Student: How does this starting antibody Fv sit on its target, a heme-binding protein from Pseudomonadota?

Target: MSKMKQKLFAGFFAAGSMVVAFSAGAQVSTSGYVLPMNLALQGALEAVQTCAAKGYDVTATVVDVAGTPQVVLRGDHATIHTKDTAYRKAYTIVTMGPIFHLDVTSQFLDTLAKYPPLAAQGLAATPNVLALPGGAAIKVHDEIVAGIGVGGSPGGDKDEACAKAGVAKIQAGLPH

Starting design: VH: QVQLQESGPGLVKPSQTLSLTCSFSGFSLSNDYYIVGWIRQPSGKGLEWLAYIEDSDDTYYNPSLKSRLTISKDTSKNQVSLKITSVTAADTAVYFCARGSSPYFAYWGQGTLVTVSS VL: DIQMTQSTSSLSASVGDRVTITCRASQRVGIFVAWYQQKPGKAVKLLIYYASILQSGVPSRFSGSGSGTDYTLTISSLQQEDFATYFCQQYYKFTVTFGQGTKLEIK

Structure prediction before any mutation:
Amino acid sequence: MSKMKQKLFAGFFAAGSMVVAFSAGAQVSTSGYVLPMNLALQGALEAVQTCAAKGYDVTATVVDVAGTPQVVLRGDHATIHTKDTAYRKAYTIVTMGPIFHLDVTSQFLDTLAKYPPLAAQGLAATPNVLALPGGAAIKVHDEIVAGIGVGGSPGGDKDEACAKAGVAKIQAGLPH
Amino acid sequence: QVQLQESGPGLVKPSQTLSLTCSFSGFSLSNDYYIVGWIRQPSGKGLEWLAYIEDSDDTYYNPSLKSRLTISKDTSKNQVSLKITSVTAADTAVYFCARGSSPYFAYWGQGTLVTVSS
Amino acid sequence: DIQMTQSTSSLSASVGDRVTITCRASQRVGIFVAWYQQKPGKAVKLLIYYASILQSGVPSRFSGSGSGTDYTLTISSLQQEDFATYFCQQYYKFTVTFGQGTKLEIK
């Protein structure tokens, strides 16, 4: 049975094993960039409004590289479970994204499909991880600096389109 | 800067298929998020939306014209195309392609005139 | 189908005037309305999206309002360069519909 043990376990131990020679930067972006609240808000709002234009009532959540919420926008009529699903999709992209080079959480599903079933189940069961489409990475120079997650559409693929629209809206305001 | 350029045949005979192409510079169909639409304007008349395509390959069509329309993309050529089958004189118009991140369009081409005449 | 109606096809005004162009949707479309300016020989220009949000680079004399079915584009002090045709657009629920256009003629 083939293993990608170094990448898989490095992700879990990098978050908890910052006592090695590298600074806290090994758990967060190496650029040191912090997404400004105004851009995070613009991205979240565009994601909610893009989905609302399609008739979907969603929550959008932006998290920093540590998975700490920066902006939470519950769109009108979005159900309470979206508080958690939007957050967990955002959390998934900033934690698993750097490990597996993800742009969106639908790619995480593709990654899990290549792993042995027991390893895939263990990884997907990590607290705050949600192996569903609907999260998108916010990147500066190919580095994930934040994540946006969307929940509440009648399918994770539709959530993910809205998350990507939010990223696209703010892309010009990011460092090149 | 983002630029869009339509190209088309200029003249098409009735009952034939009209093929239009939108070429892009300043953004990439492979790397960027987008919605690309086609809008037409008959001489002296208003704007009529025809179709749009998302980067996910989802397509949406004007319901009154849907049976005659096909929108597609070629990411390797950085192009979006529209086909209109069974054209008539009513299809004579200036054809625009336009781009946005949602179905409101921030970037428009200059338009290309297509005349349907025997 | 959602119809967008601009009841006024042509409007004349003087430089400095406050001008209002109206658009009515055949059903509720919320904030999902955009406004465009078209001048001969120039690309179509987005002015307003989400009914009231000014597009980057558009002069602050332009504003939009409305929710539900009735929408307005306002030019607070008309300038010579504002001579153009103006279109409203809805983008609710996967379809796009434009109004017929209102031609603004400056005396």

Tutor: All structures and binding changes here are computed, not measured. Numbering runs sequentially along each chain.

The Fv covers a mostly helical patch. Heavy-chain Tyr33 lies against target Lys164, Ala165 and Ala168, while heavy-chain Glu54 and Asp55 form salt bridges with target Lys54 and Lys164, respectively. Heavy-chain Ser102 and Tyr104 and light-chain Tyr50 hydrogen-bond to target Glu46. The light chain also covers target Ala52, Ala53 and Tyr56.

Student: Is heavy-chain Y33Q, replacing that CDR-H1 ring on target Lys164, Ala165 and Ala168, harmful or helpful?

Tutor: Very harmful, the model predicts. No reliable pose emerges, perhaps because glutamine cannot cover the small alanines as a broad ring does.

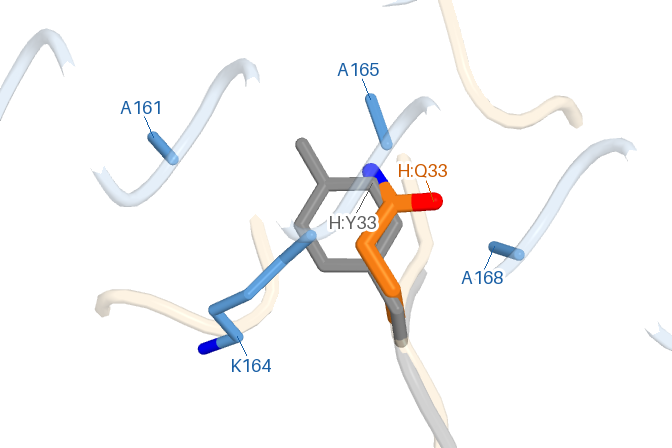
Heavy-chain Y33Q, with the old side chain gray, the new one orange, and target residues including Lys164, Ala165 and Ala168 blue. The close-ups each come from a single predicted structure, whose polar contacts are dashed; a bond that most other predictions lack is treated as absent in the text.

Student: Does binding go down if heavy-chain Y33D puts aspartate on that patch?

Tutor: Yes, predicted binding falls sharply, and the placement is uncertain. Aspartate probably loses the packing and brings charge against nonpolar surface.

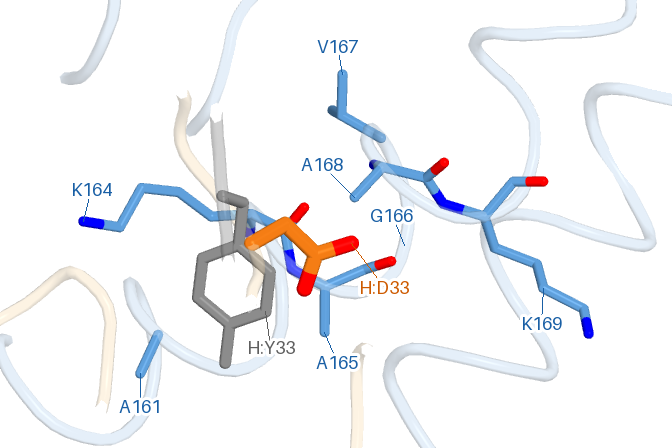
Heavy-chain Y33D laid onto the earlier design's pose, near target Lys164, Ala165 and Ala168.

Student: In CDR-H3, heavy-chain Ser102 hydrogen-bonds to target Glu46 and Thr50. Is binding better after S102Y?

Tutor: No, it is predicted to be worse. The model finds no convincing arrangement, suggesting tyrosine is too bulky here.

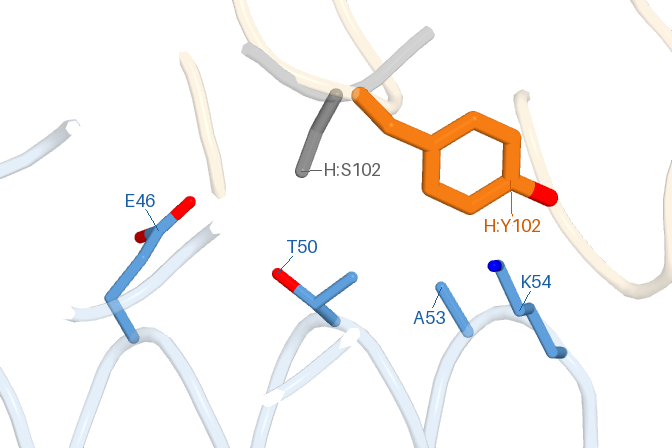
Heavy-chain S102Y with target Glu46, Thr50, Ala53 and Lys54.

Student: Does replacing the same hydrogen-bonding serine through heavy-chain S102V help or harm?

Tutor: It helps predicted binding, and this variant becomes the current lead. Valine gives up the hydrogen bonds and rests against target Thr50. A compact nonpolar group seems to suit this space.

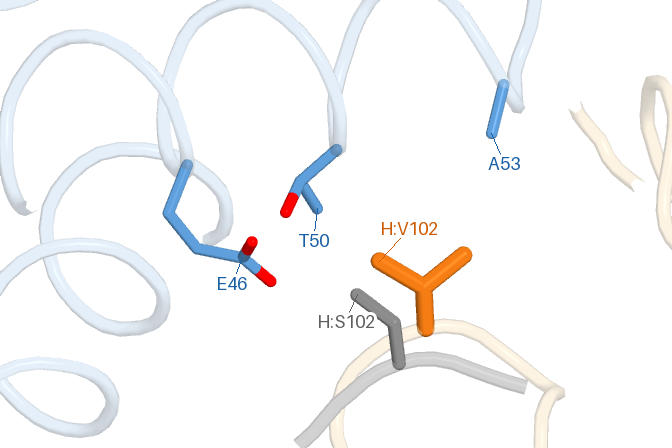
Heavy-chain S102V with target Glu46, Thr50 and Ala53.

Student: Light-chain Tyr50, in CDR-L2, hydrogen-bonds to target Glu46 and lies against it and Gln49. Does Y50W weaken binding?

Tutor: Yes, greatly in the model, leaving no dependable pose. Tryptophan is larger and lacks the hydroxyl, so both fit and bonding may suffer.

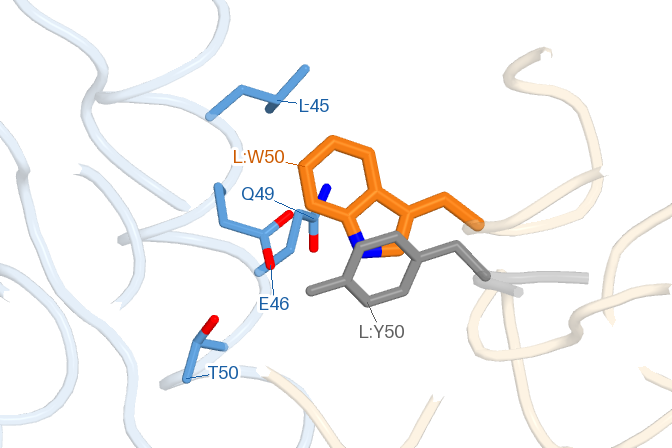
Light-chain Y50W with target Glu46, Gln49 and Thr50.

Student: Heavy-chain Tyr33 still covers target Lys164, Ala165 and Ala168. Does Y33Q improve the current lead?

Tutor: No, predicted binding is far worse, and the pose is again unresolved. Heavy-chain Val102 apparently cannot compensate for the missing ring.

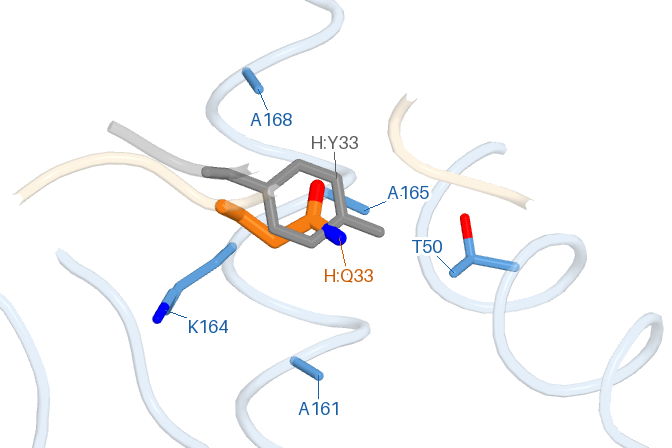
Heavy-chain Y33Q with target Thr50, Lys164, Ala165 and Ala168.

Student: Light-chain Tyr91, in CDR-L3, only grazes target Ala53. Is Y91M harmful or helpful?

Tutor: Very helpful by prediction, so it joins the current lead. Methionine also just grazes that alanine, but heavy-chain contacts shift. Ser101 gains a hydrogen bond to target Glu46. Val102 moves its packing from target Thr50 to Lys54, and its backbone bonds to target Thr50. Methionine may act indirectly, letting CDR-H3 settle better.

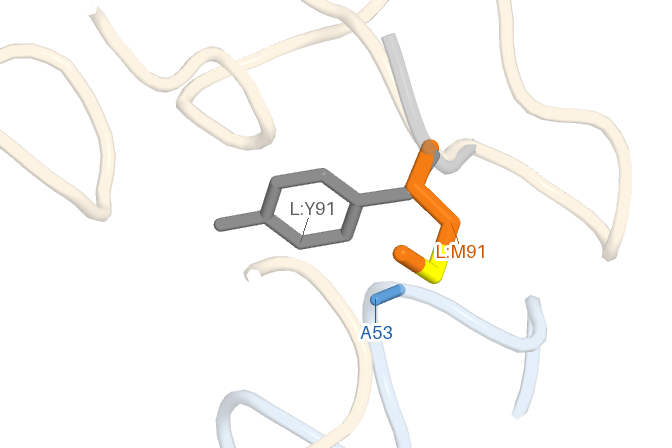
Light-chain Y91M with target Ala53.

Student: Heavy-chain Asp55, in CDR-H2, forms a salt bridge with target Lys164. Does binding drop after D55I?

Tutor: No, computed binding stays about level, and the lead keeps aspartate. Isoleucine hardly reaches the lysine, so the bridge may add little, as is common for ion pairs near water.

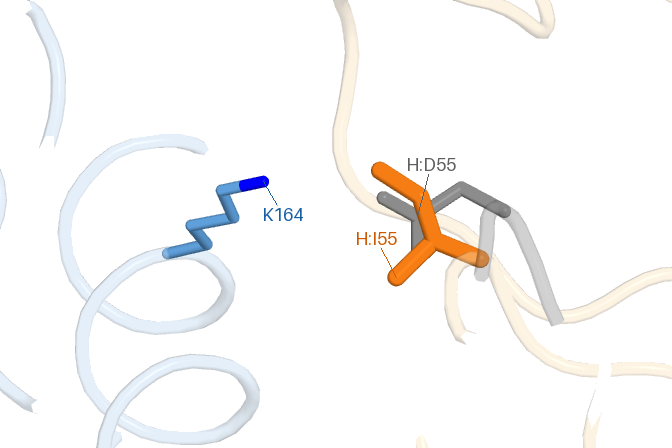
Heavy-chain D55I with target Lys164.

Student: Light-chain Tyr92, in CDR-L3, rests on target Ala53. Is binding better after Y92R, or not?

Tutor: It is expected to be worse. Arginine only brushes the alanine. Light-chain Tyr50 gains a hydrogen bond to target Thr50, but the lost packing probably matters more.

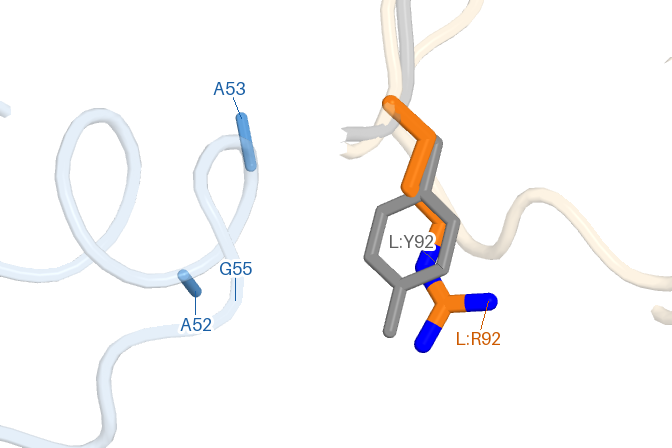
Light-chain Y92R with target Ala52, Ala53 and Gly55.

Student: Light-chain Ile31, in CDR-L1, sits against target Gln49. Does I31Y harm or help?

Tutor: Neither; the prediction is roughly neutral, so isoleucine stays. Tyrosine keeps that contact. Heavy-chain Val102 gains packing on target Ala53 as light-chain Tyr92 loses it, and light-chain Tyr50 bonds to the backbone of target Thr50. These shifts may cancel.

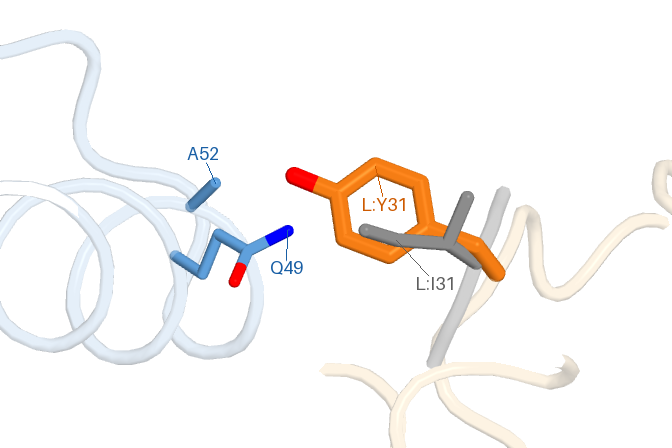
Light-chain I31Y with target Gln49 and Ala52.

Student: Heavy-chain Val102 leans on target Lys54, and its backbone bonds to target Thr50. Does reverting with V102S lower binding?

Tutor: Yes, modelled binding goes down. Serine makes only glancing contact with target Glu46, Thr50, Ala53 and Lys54. Valine's branched side chain probably helps seat the loop.

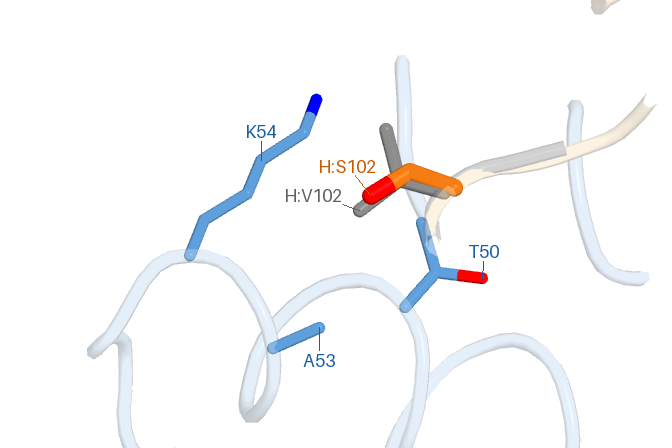
Heavy-chain V102S with target Thr50, Ala53 and Lys54.

Student: Its neighbor, heavy-chain Pro103, sits on target Ala53. Is binding better after P103E?

Tutor: No, far worse in the prediction, with no trustworthy pose. Losing proline may loosen the loop, and glutamate's charge is a poor match for alanine's methyl group.

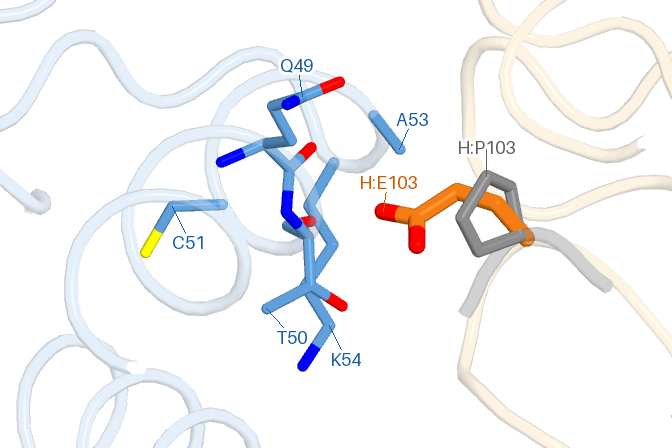
Heavy-chain P103E laid onto the earlier design's pose, near target Thr50, Ala53 and Lys54.

Student: Is light-chain Y92L, replacing the ring on target Ala53, helpful or harmful?

Tutor: Harmful, the model says. Like arginine, leucine scarcely meets the alanine. Being nonpolar seems insufficient without the ring's reach and flat face.

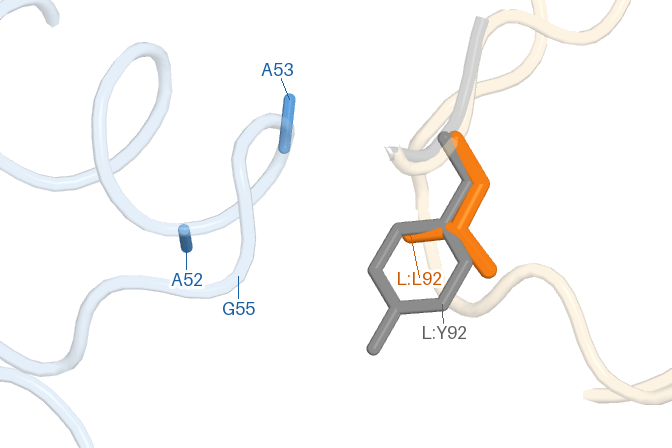
Light-chain Y92L with target Ala52, Ala53 and Gly55.

Student: Heavy-chain Tyr104, in CDR-H3, hydrogen-bonds to target Glu46. Does binding go down after Y104R?

Tutor: No, predicted binding goes up instead, and the mutation enters the current lead. Arginine forms a salt bridge with that glutamate, and this charge pairing likely explains the gain. Meanwhile, heavy-chain Ser101 loses its bond to the glutamate, and light-chain Tyr50 gains one to the backbone of target Thr50.

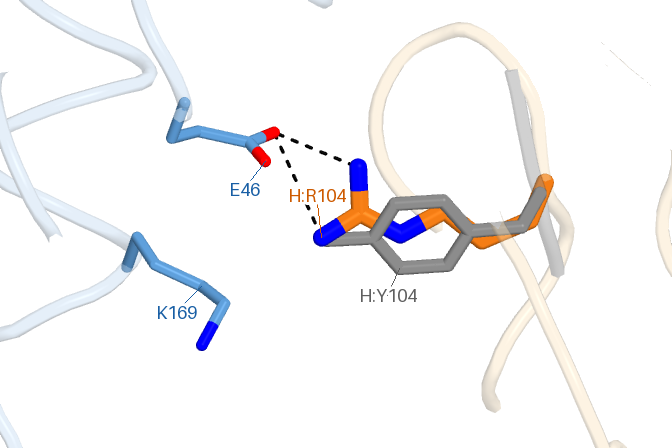
Heavy-chain Y104R with target Glu46 and Lys169.

Student: Heavy-chain Ser101 now only skims target Glu46. Does S101I improve binding?

Tutor: No, predicted binding is about unchanged, so serine stays. Isoleucine reaches target Ala168, while target Thr50 gains packing from heavy-chain Val102 and a hydrogen bond with light-chain Tyr50. Light-chain Ile31 loses its packing against target Gln49, possibly offsetting those gains.

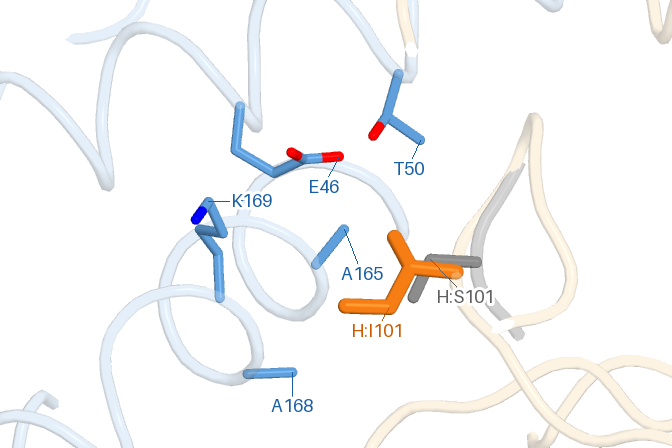
Heavy-chain S101I with target Glu46, Thr50 and Ala168.

Student: Heavy-chain Arg104 pairs with target Glu46. Is R104N harmful or helpful?

Tutor: Harmful, as computed. Asparagine makes no lasting target contact. Heavy-chain Val102 loses its hold on target Thr50 and Lys54, and light-chain Tyr50 loses its bond to the target backbone. Arginine's length and charge probably anchor the surrounding contacts too.

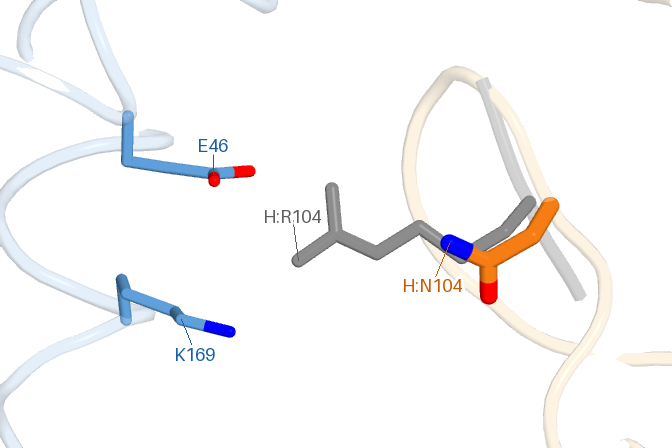
Heavy-chain R104N with target Glu46 and Lys169.

Student: Which variant ranks best overall?

Tutor: The one carrying heavy-chain S102V and Y104R with light-chain Y91M. Its interface is confidently modelled, and its predicted binding is far better than the starting design's.

Final design: VH: QVQLQESGPGLVKPSQTLSLTCSFSGFSLSNDYYIVGWIRQPSGKGLEWLAYIEDSDDTYYNPSLKSRLTISKDTSKNQVSLKITSVTAADTAVYFCARGSVPRFAYWGQGTLVTVSS VL: DIQMTQSTSSLSASVGDRVTITCRASQRVGIFVAWYQQKPGKAVKLLIYYASILQSGVPSRFSGSGSGTDYTLTISSLQQEDFATYFCQQMYKFTVTFGQGTKLEIK

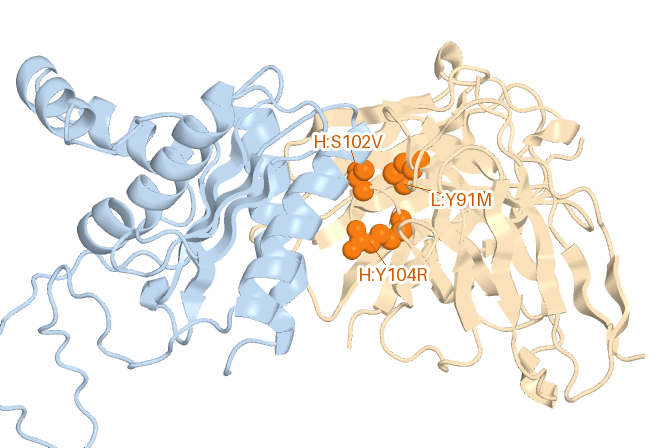
The final complex, with the target pale blue, the binder pale orange, and side chains that differ from the start as orange spheres.

Student: What does this target want from a binder?

Tutor: The predictions favor rings over its helical alanines: heavy-chain Tyr33 on target Ala165 and Ala168, and heavy-chain Pro103 and light-chain Tyr92 on target Ala53. At target Glu46, they favor a long, positive partner, heavy-chain Arg104, alongside the hydroxyl of light-chain Tyr50. They also prefer compact, nonpolar valine at heavy-chain 102 and methionine at light-chain 91, which seems to work through its neighbors.

Heavy-chain 55 and 101 and light-chain 31 each tolerate the one substitution tried. The predictions argue against putting polar or charged side chains in place of those rings, swapping light-chain Tyr92 for leucine, oversizing heavy-chain 102 or light-chain 50, and leaving heavy-chain 104 short and neutral.